The target is an aldoketomutase from Alphaproteobacteria. Its binding site is a stretch of beta strands and neighbouring loops, and the binder is a 63-residue minibinder that meets it with two helices.

Target sequence: MADKDAAKGVRPSVYGFGIGVSDLKRSNAFYTELLGMKRVMDFSLSHMDEIVLLYPDGGSSLVLMHWTDGSTRDYANNPVKIVVRLEDPKAVADKIRAAGYRIIREPEPAPEVGGFIVGFAKDPDGYLVELLDAKQS

Starting binder sequence: GLTPRQRRMLRNFQGVMALFADRLAEELAAAGGDPNSPAYRRIMRMMEQMRDYLREILAALRQ

Predicted structure:
């Protein structure tokens, strides 16, 4: 049984994924203050700065990346969807709207997915954020 | 035994440790054994942050 847990430690998994952001402070505020993620680690590398975010009770990390090597990056409107499960997606959507960010779809039951609550917003760089209700999964 | 919440917290920590190990290996290669290099200073800061995150995890496991 102990070796089974060690063997599980070598199985493939997604530890996290990175997104390029134009402003680390602004994006950190979006994901921590509005979406309730926790900033747990910073990496200051030679060519970029990174902020590691996660929900403490589960899930993979979201890594905010900003290049500092003088290169030009196109951070805007990349075709990436970030999916989060939230205790109260409607309250989160209200916070996002109050902060001036776009709500694409209010968190409401969606027939195409069996009536689960689904909402959509745009983050500061235009990344699509899908807001799911944690209580329905 | 650990609660489901505690297991998820440890899984999160393990994932962040994997990210840390990768960045550490990159910075160690860049440092070339020079304690005055910018890479060495970045390593020291990473180590401090990982230590702090571990402290948070250990504190949360005592609840």
């Amino acid at each position: 049984m102990a070796d089974k847990d060690a063997a599980k430690g070598v199985r493939p998994s997604v530890y996290g994924f990175g997104i390029g952001v134009s402003d680390l402070k602004r994006s950190n505020a979006f994901y921590t203050e509005l979406l309730g993620m926790k900033r747990v680690m910073d990496f200051s590398l030679s060519h970029m700065d990174e902020i590691v975010l996660l929900y403490p009770d589960g899930g993979s990390s979201l890594v905010l990346m900003h290049w500092t090597d003088g290169s030009t990056r196109d951070y805007a409107n990349n075709p990436v969807k970030i999916v989060v499960r939230l205790e109260d997606p409607k309250a989160v959507a209200d916070k996002i709207r109050a902060a001036g960010y776009r709500i694409i779809r209010e968190p409401e039951p969606a027939p195409e997915v069996g009536g689960f609550i689904v909402g959509f917003a745009k983050d500061p760089d235009g990344y699509l954020v899908e807001l799911l209700d944690a209580k329905q999964s | 035994g650990l609660t489901p919440r505690q297991r998820r917290m440890l899984r999160n920590f393990q994932g962040v440790m994997a990210l840390f190990a990768d960045r550490l290996a990159e910075e160690l290669a860049a440092a070339g054994g020079d304690p005055n290099s910018p890479a060495y200073r970045r390593i020291m800061r990473m180590m401090e942050q990982m230590r702090d995150y571990l402290r948070e995890i250990l504190a949360a496991l005592r609840q």

All structures and outcomes here are computed predictions, and none comes from an experiment. Target residues are always marked as such, and all others belong to the binder. Each mutant is made from, and compared with, the best design so far.

Q: If N12->Y, Q14->T and Q49->Y were made, would predicted binding suffer?

A: Yes, severely, and the starting design stays. On helix 1, N12 hydrogen-bonds to the backbone of target Y55 and P56, while Q14 has no lasting contact. On helix 2, Q49 bonds to the backbone of target D42. The mutant cannot be placed reliably on the target. Bulky tyrosines may disrupt these close contacts, but no single mutation can be blamed.

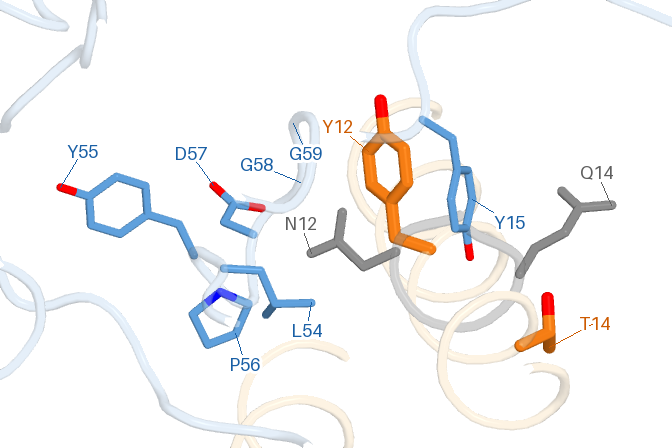
N12->Y and Q14->T near target Y15 and L54 to G59, with old side chains gray, new ones orange and target residues blue. Each close-up shows one of several predicted models, with close polar atoms joined by dashes; some don't hold up in repeat predictions, and the text doesn't count them.

Q: Does E48->R weaken or strengthen predicted binding?

A: Neither; it holds about steady, and the mutation is not kept. This helix 2 position makes no lasting target contact with either side chain, which probably explains why reversing its charge matters little.

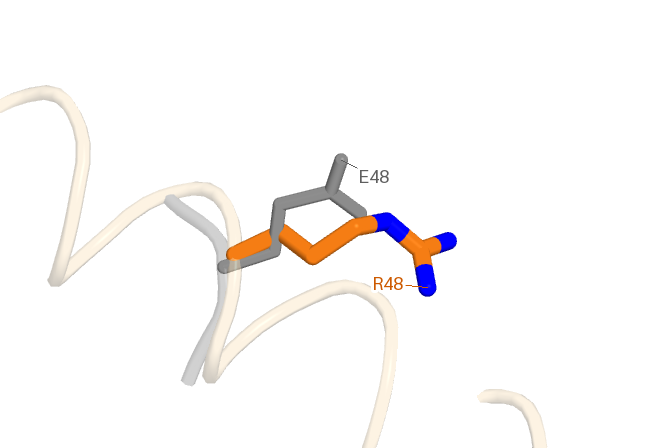
E48->R, with no target residue close enough to draw.

Q: Does the Q49->S mutant lose or gain predicted affinity?

A: It gains, and becomes the best design so far. Serine packs less against target D42 than glutamine does, but keeps the hydrogen bond to its backbone and the contact with target M41. Making that bond with a shorter side chain may let helix 2 sit more comfortably against the strand.

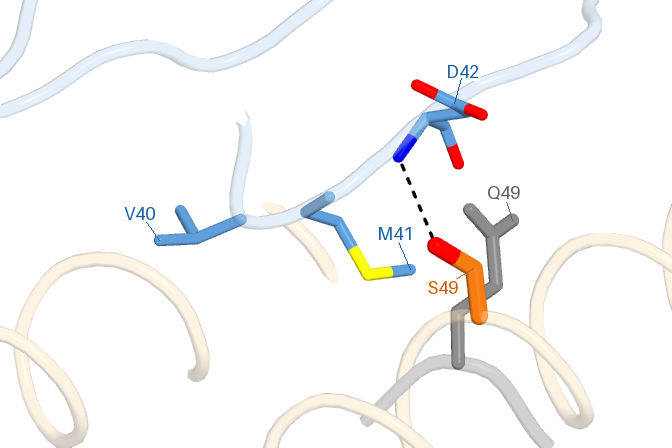
Q49->S beside target V40, M41 and D42.

Q: Would switching to the M9->I, V16->I, L19->R mutant improve predicted binding?

A: No, it is a large setback and is dropped. All three lie on helix 1. Position 9 still only grazes target P56, I16 reaches target V52 as well as M41, and R19 keeps target F43 while forming a salt bridge with target E50. Elsewhere, N12 and E27 lose hydrogen bonds to the target backbone. These mixed changes do not explain so large a drop.

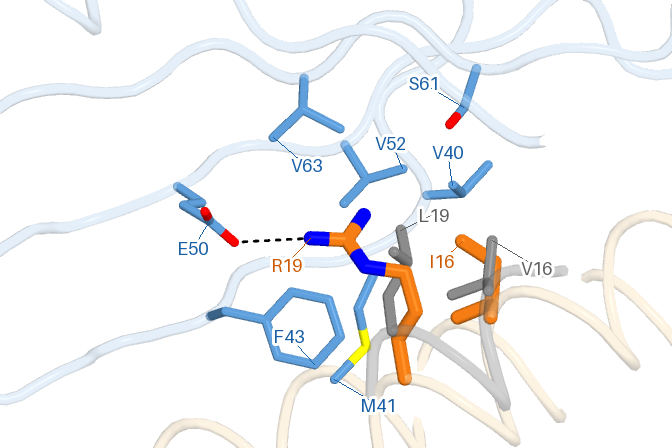
V16->I and L19->R near target M41, F43, E50 and V52.

Q: If R23->Y were made, would modelled binding suffer?

A: Yes, so R23 stays on helix 1. Tyrosine still lies against target F43 and L45, but the salt bridge with target E50 becomes a hydrogen bond. N12 also loses its bond to target Y55, and E27 its contact with target L45. The acidic target E50 may prefer a positively charged partner.

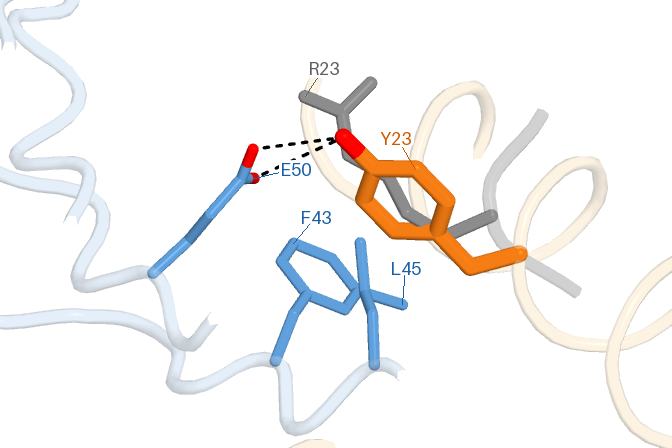
R23->Y beside target F43, L45 and E50.

Q: Do F20->L, R42->Y and M50->S weaken or strengthen computed binding?

A: They weaken it greatly and are discarded. Beforehand, F20 on helix 1 covers target M41 and F43, while on helix 2, M50 touches target M41 and R42 lies along target S44 to S46. Afterwards, no dependable binding arrangement emerges. Shrinking two hydrophobic side chains could hollow out the interface, though the tyrosine may also contribute.

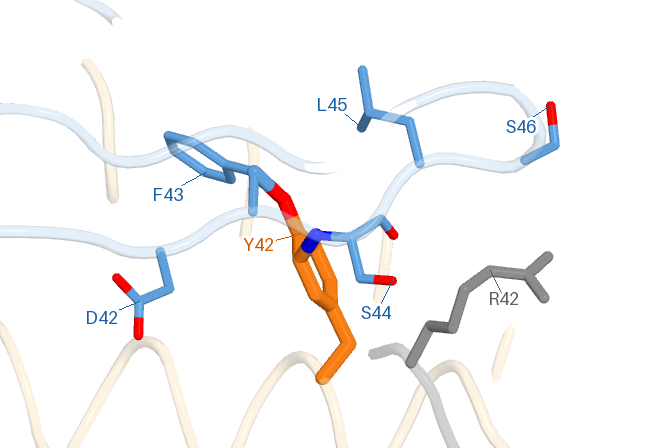
R42->Y beside target D42 to S46.

Q: Is the G15->S, R23->H, S49->N mutant expected to lose or gain affinity?

A: It is expected to lose, and is set aside. S15 on helix 1 makes fuller contact with target Y15, and N49 preserves serine's contacts. H23, however, trades the salt bridge with target E50 for a hydrogen bond, F20 leaves target M41, and E27 leaves target L45 and S46. The lost charge pair echoes R23->Y, but its effect is not isolated here.

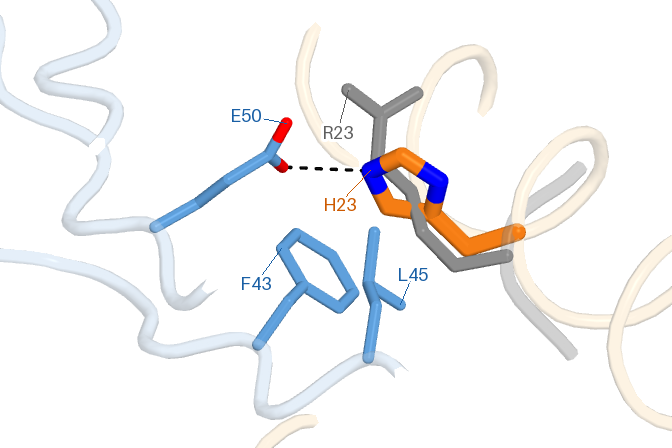
R23->H beside target F43, L45 and E50.

Q: Would adopting L19->R alone improve predicted binding?

A: No, it is a setback, and leucine stays. Arginine retains the contact with target F43 and pairs with target E50, while M9 settles against target P56. Meanwhile, N12 loses its hydrogen bond to the backbone of target Y55. That loss, or the cost of partly burying a charge, may outweigh the new salt bridge in this setting.

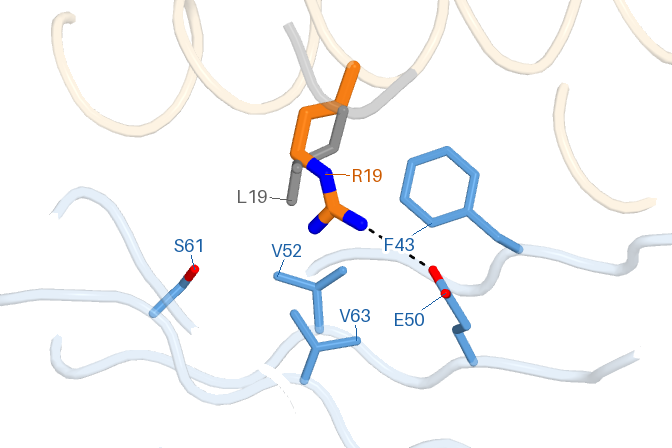
L19->R near target F43, E50, V52 and V63.

Q: If V16->I, L19->R and D52->R were made, would predicted binding suffer?

A: No, it would improve, making this the best design so far. I16 adds contact with target V52, and the backbones of G15 and I16 bond to target Y15. R19 takes over the salt bridge with target E50 from R23. On helix 2, R52 pairs with target D42, where aspartate had no lasting contact. N12 loses its bond to target Y55, and E27 leaves target L45.

The same mutations at 16 and 19 fare much worse alongside M9->I, so adding R52, keeping M9, or both appear to matter.

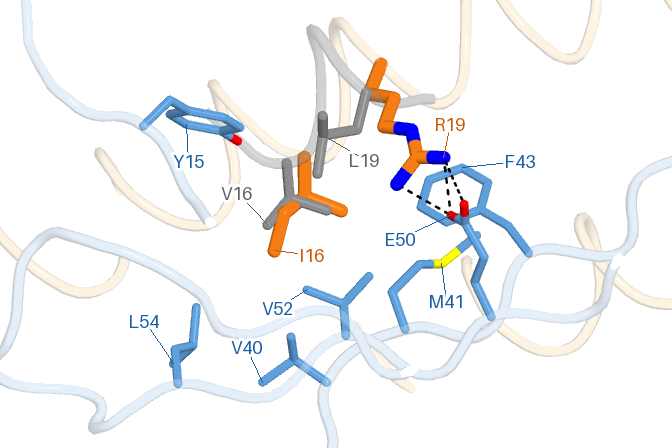
V16->I and L19->R near target Y15, M41, F43, E50 and V52.

Q: Does Y53->V weaken or strengthen modelled binding?

A: It weakens it sharply and is not kept. Y53 on helix 2 rests against target V40, and with valine the binder has no reliable placement. This single mutation suggests that the large ring is an anchor that a short, branched side chain cannot replace. Valine also suits helices poorly.

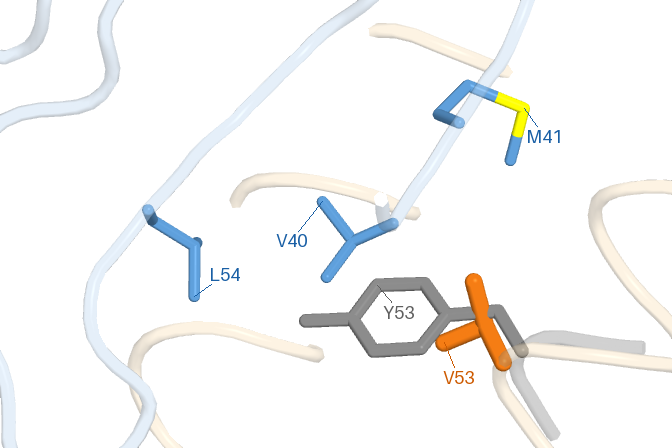
Y53->V near target V40, M41 and L54.

Q: Does the R5->S, R19->M, Y53->L mutant lose or gain computed affinity?

A: It loses and is dropped. S5 on helix 1 gives up the salt bridge with target D57, and L53 only brushes target V40. M19 keeps target F43 but cannot pair with target E50, which returns to R23. G15 also loses its bond to target Y15. Any of these changes could contribute.

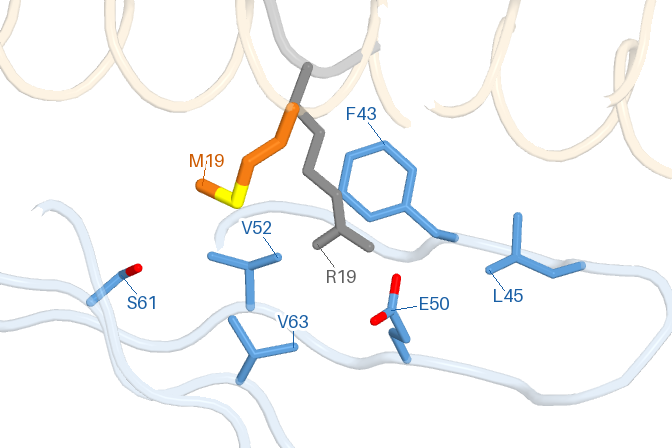
R19->M near target F43, L45, E50 and V52.

Q: Would swapping the best design so far for the R11->E, R23->H, R45->K mutant improve predicted binding?

A: Yes, and all three mutations carry forward. Position 11 on helix 1, previously without a steady contact, bonds to target Y15 through its backbone. H23 keeps the contacts with target F43 and L45, and K45 on helix 2 rests against target S44 where arginine made a hydrogen bond. R52 loses its salt bridge. Histidine may be tolerated now because R19 already pairs with target E50, but the source of the gain is unclear.

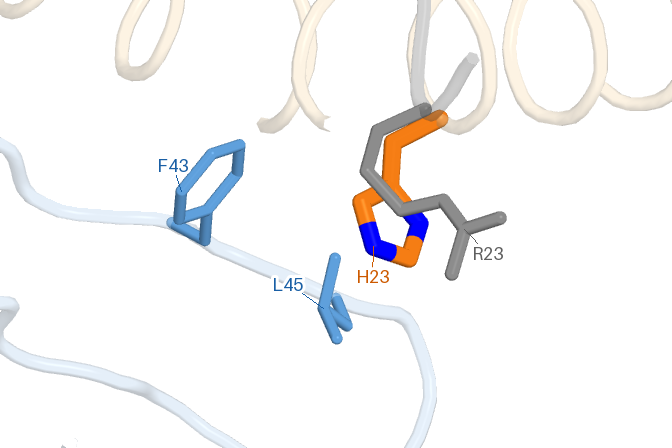
R23->H beside target F43 and L45.

Q: If R8->A, I16->V and R19->M were made, would computed binding suffer?

A: Yes, and none is kept. A8 on helix 1 still touches target D57 but no longer G58. V16 keeps target M41 while losing target F43 and V52. M19 reaches target V52 but forfeits the salt bridge with target E50, which hydrogen-bonds to H23 instead. Thinner packing and the missing charge pair are both plausible causes.

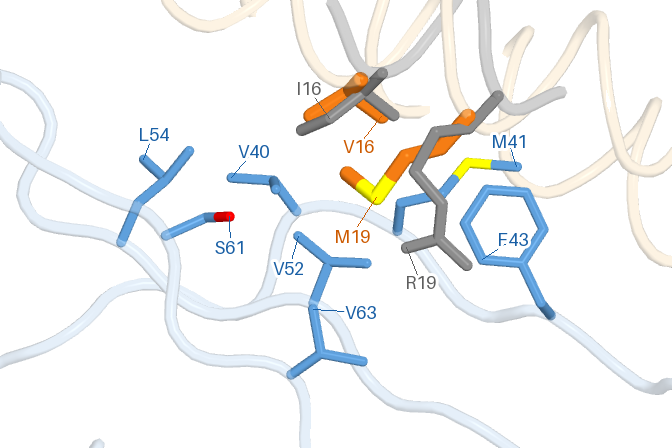
I16->V and R19->M near target M41, F43 and V52.

Q: Does R41->K weaken or strengthen predicted binding?

A: Neither, so R41 stays. Both side chains are positive, and neither engages the target steadily from this spot on helix 2. The salt bridge between R52 and target D42 reappears without a clear benefit, suggesting that it is not decisive here.

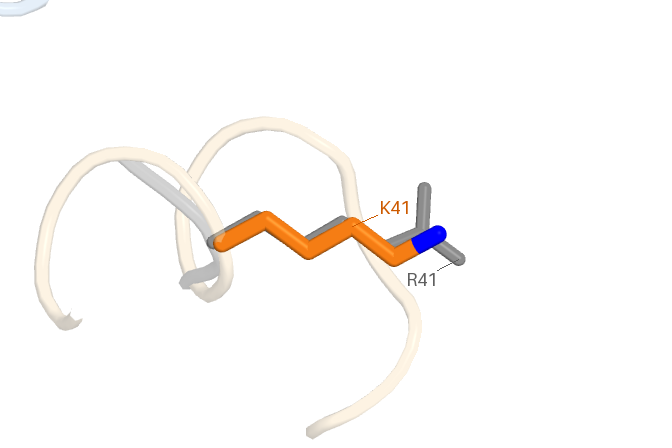
R41->K, with no target residue near enough to show.

Q: Does the M9->I, R19->M, S49->D mutant lose or gain predicted affinity?

A: It loses heavily and is discarded. I9 leaves target P56, and M19 exchanges the salt bridge with target E50 for contacts with target V52 and V63. D49 loses the bond to the backbone of target D42, while E11 and G15 lose theirs to target Y15. Repulsion between D49 and the acidic target D42 is plausible, though not tested separately.

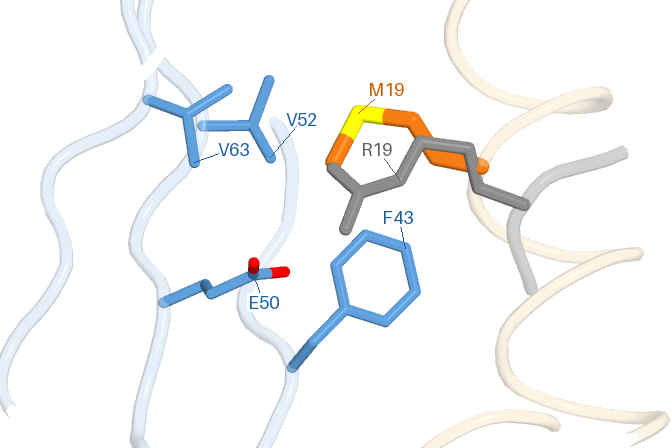
R19->M near target F43, E50, V52 and V63.

Q: Would moving to the I43->V mutant improve modelled binding?

A: No, it is a lateral change and is not kept. Neither residue has a lasting target contact from this helix 2 position, so trimming one carbon seems to leave the interface undisturbed.

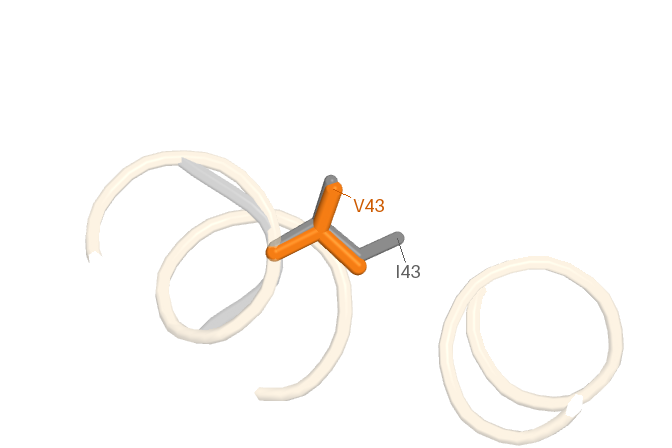
I43->V, with no target residue within drawing range.

Q: If R8->L, E11->I and E27->S were made, would predicted binding suffer?

A: Yes, so these helix 1 mutations are dropped. L8 keeps target G58 but loses target D57, and M9 slips off target P56. I11 still bonds to target Y15, since that bond uses the binder's backbone. S27 loses only a glancing contact with target S44 to S46. A looser hold on the loop around target D57 may be responsible.

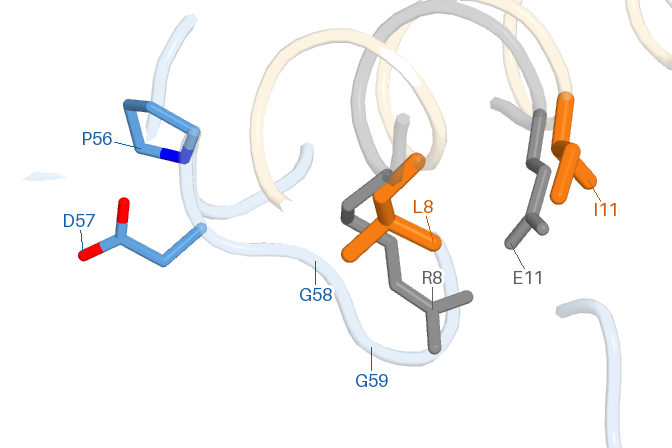
R8->L and E11->I near target P56 to G59.

Q: Do R8->K, E27->M and R42->Y weaken or strengthen computed binding?

A: They weaken it greatly and are not kept. Beforehand, R8 touches target D57 and G58, while R42 lies along target S44 to S46, a stretch that E27 skims. The mutant has no trustworthy placement. Both mutants containing R42->Y end this way, which casts suspicion on it without isolating it.

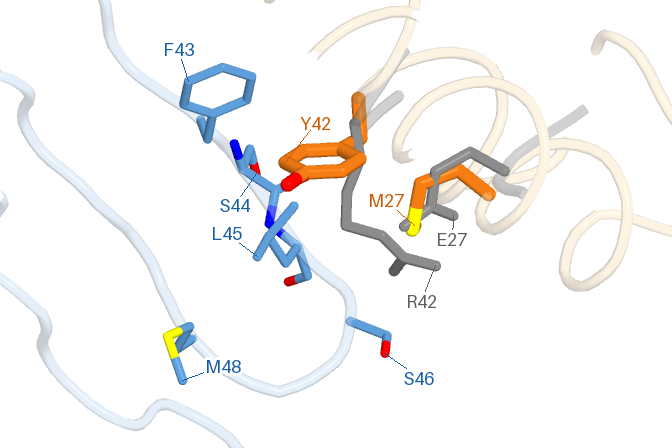
R42->Y and E27->M, laid onto the earlier design's pose, near target F43 to S46 and M48.

Q: Does the S49->Y mutant lose or gain predicted affinity?

A: It loses a great deal, and serine stays. Tyrosine still touches target M41 and D42 and hydrogen-bonds to the latter, but no longer to its backbone. K45 also leaves target S44. The ring is probably too bulky for a position where the helix runs close to the strand.

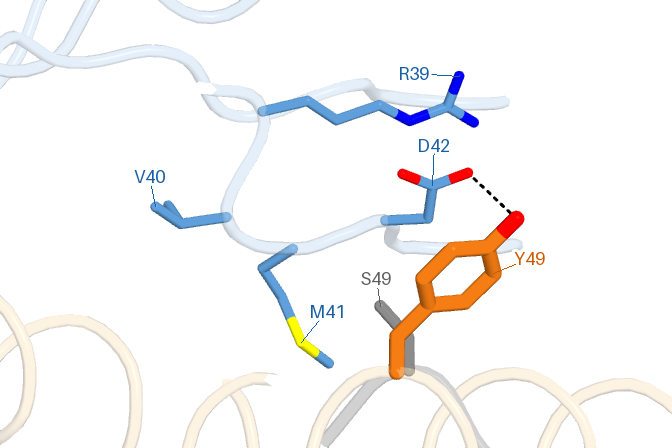
S49->Y beside target R39 to D42.

The best design overall carries R11->E, V16->I, L19->R, R23->H, R45->K, Q49->S and D52->R. It is predicted to bind far better than the starting design, and its interface is modelled with confidence.

Final binder sequence: GLTPRQRRMLENFQGIMARFADHLAEELAAAGGDPNSPAYRRIMKMMESMRRYLREILAALRQ

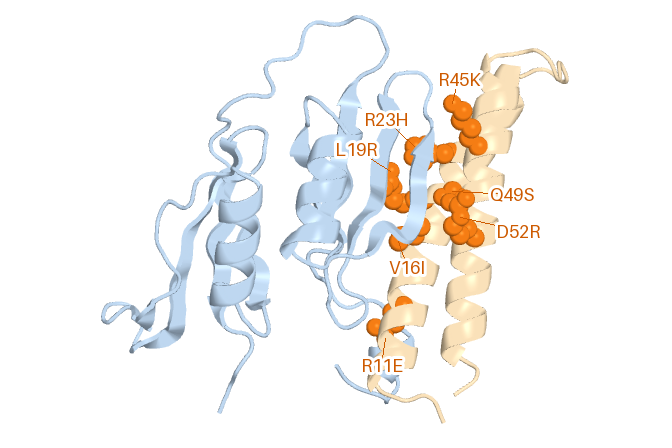
The final complex, with the target pale blue, the binder pale orange and side chains that differ from the start as orange spheres.

Against this target, the predictions favor a hydrophobic centre, with I16, F20, M46 and M50 covering the patch formed by target M41, F43 and V52. The clearest evidence from single mutations concerns helix 2. There they favor a large tyrosine at 53 against target V40, and a small, neutral serine at 49 that bonds to the backbone of target D42.

Around that centre, they favor complementary charges: R5 with target D57, E56 with target K38, and an arginine for target E50. R19 fills that last role, with H23 against target F43 and L45, although both enter only as parts of combinations. The favored design also keeps R8 and M9 on the loop at target P56 to G58, R42 along target S44 to S46, and the helix 1 backbone close to target Y15.

The predictions argue against tyrosine at 49, valine at 53 and leaving target E50 without a positive partner. Less certainly, because they appear only alongside other mutations, aspartate at 49, tyrosine at 42, isoleucine at 9 and smaller side chains at 20 and 50 are also disfavored. The changes tried at 41, 43 and 48, which lack steady target contacts, make little predicted difference.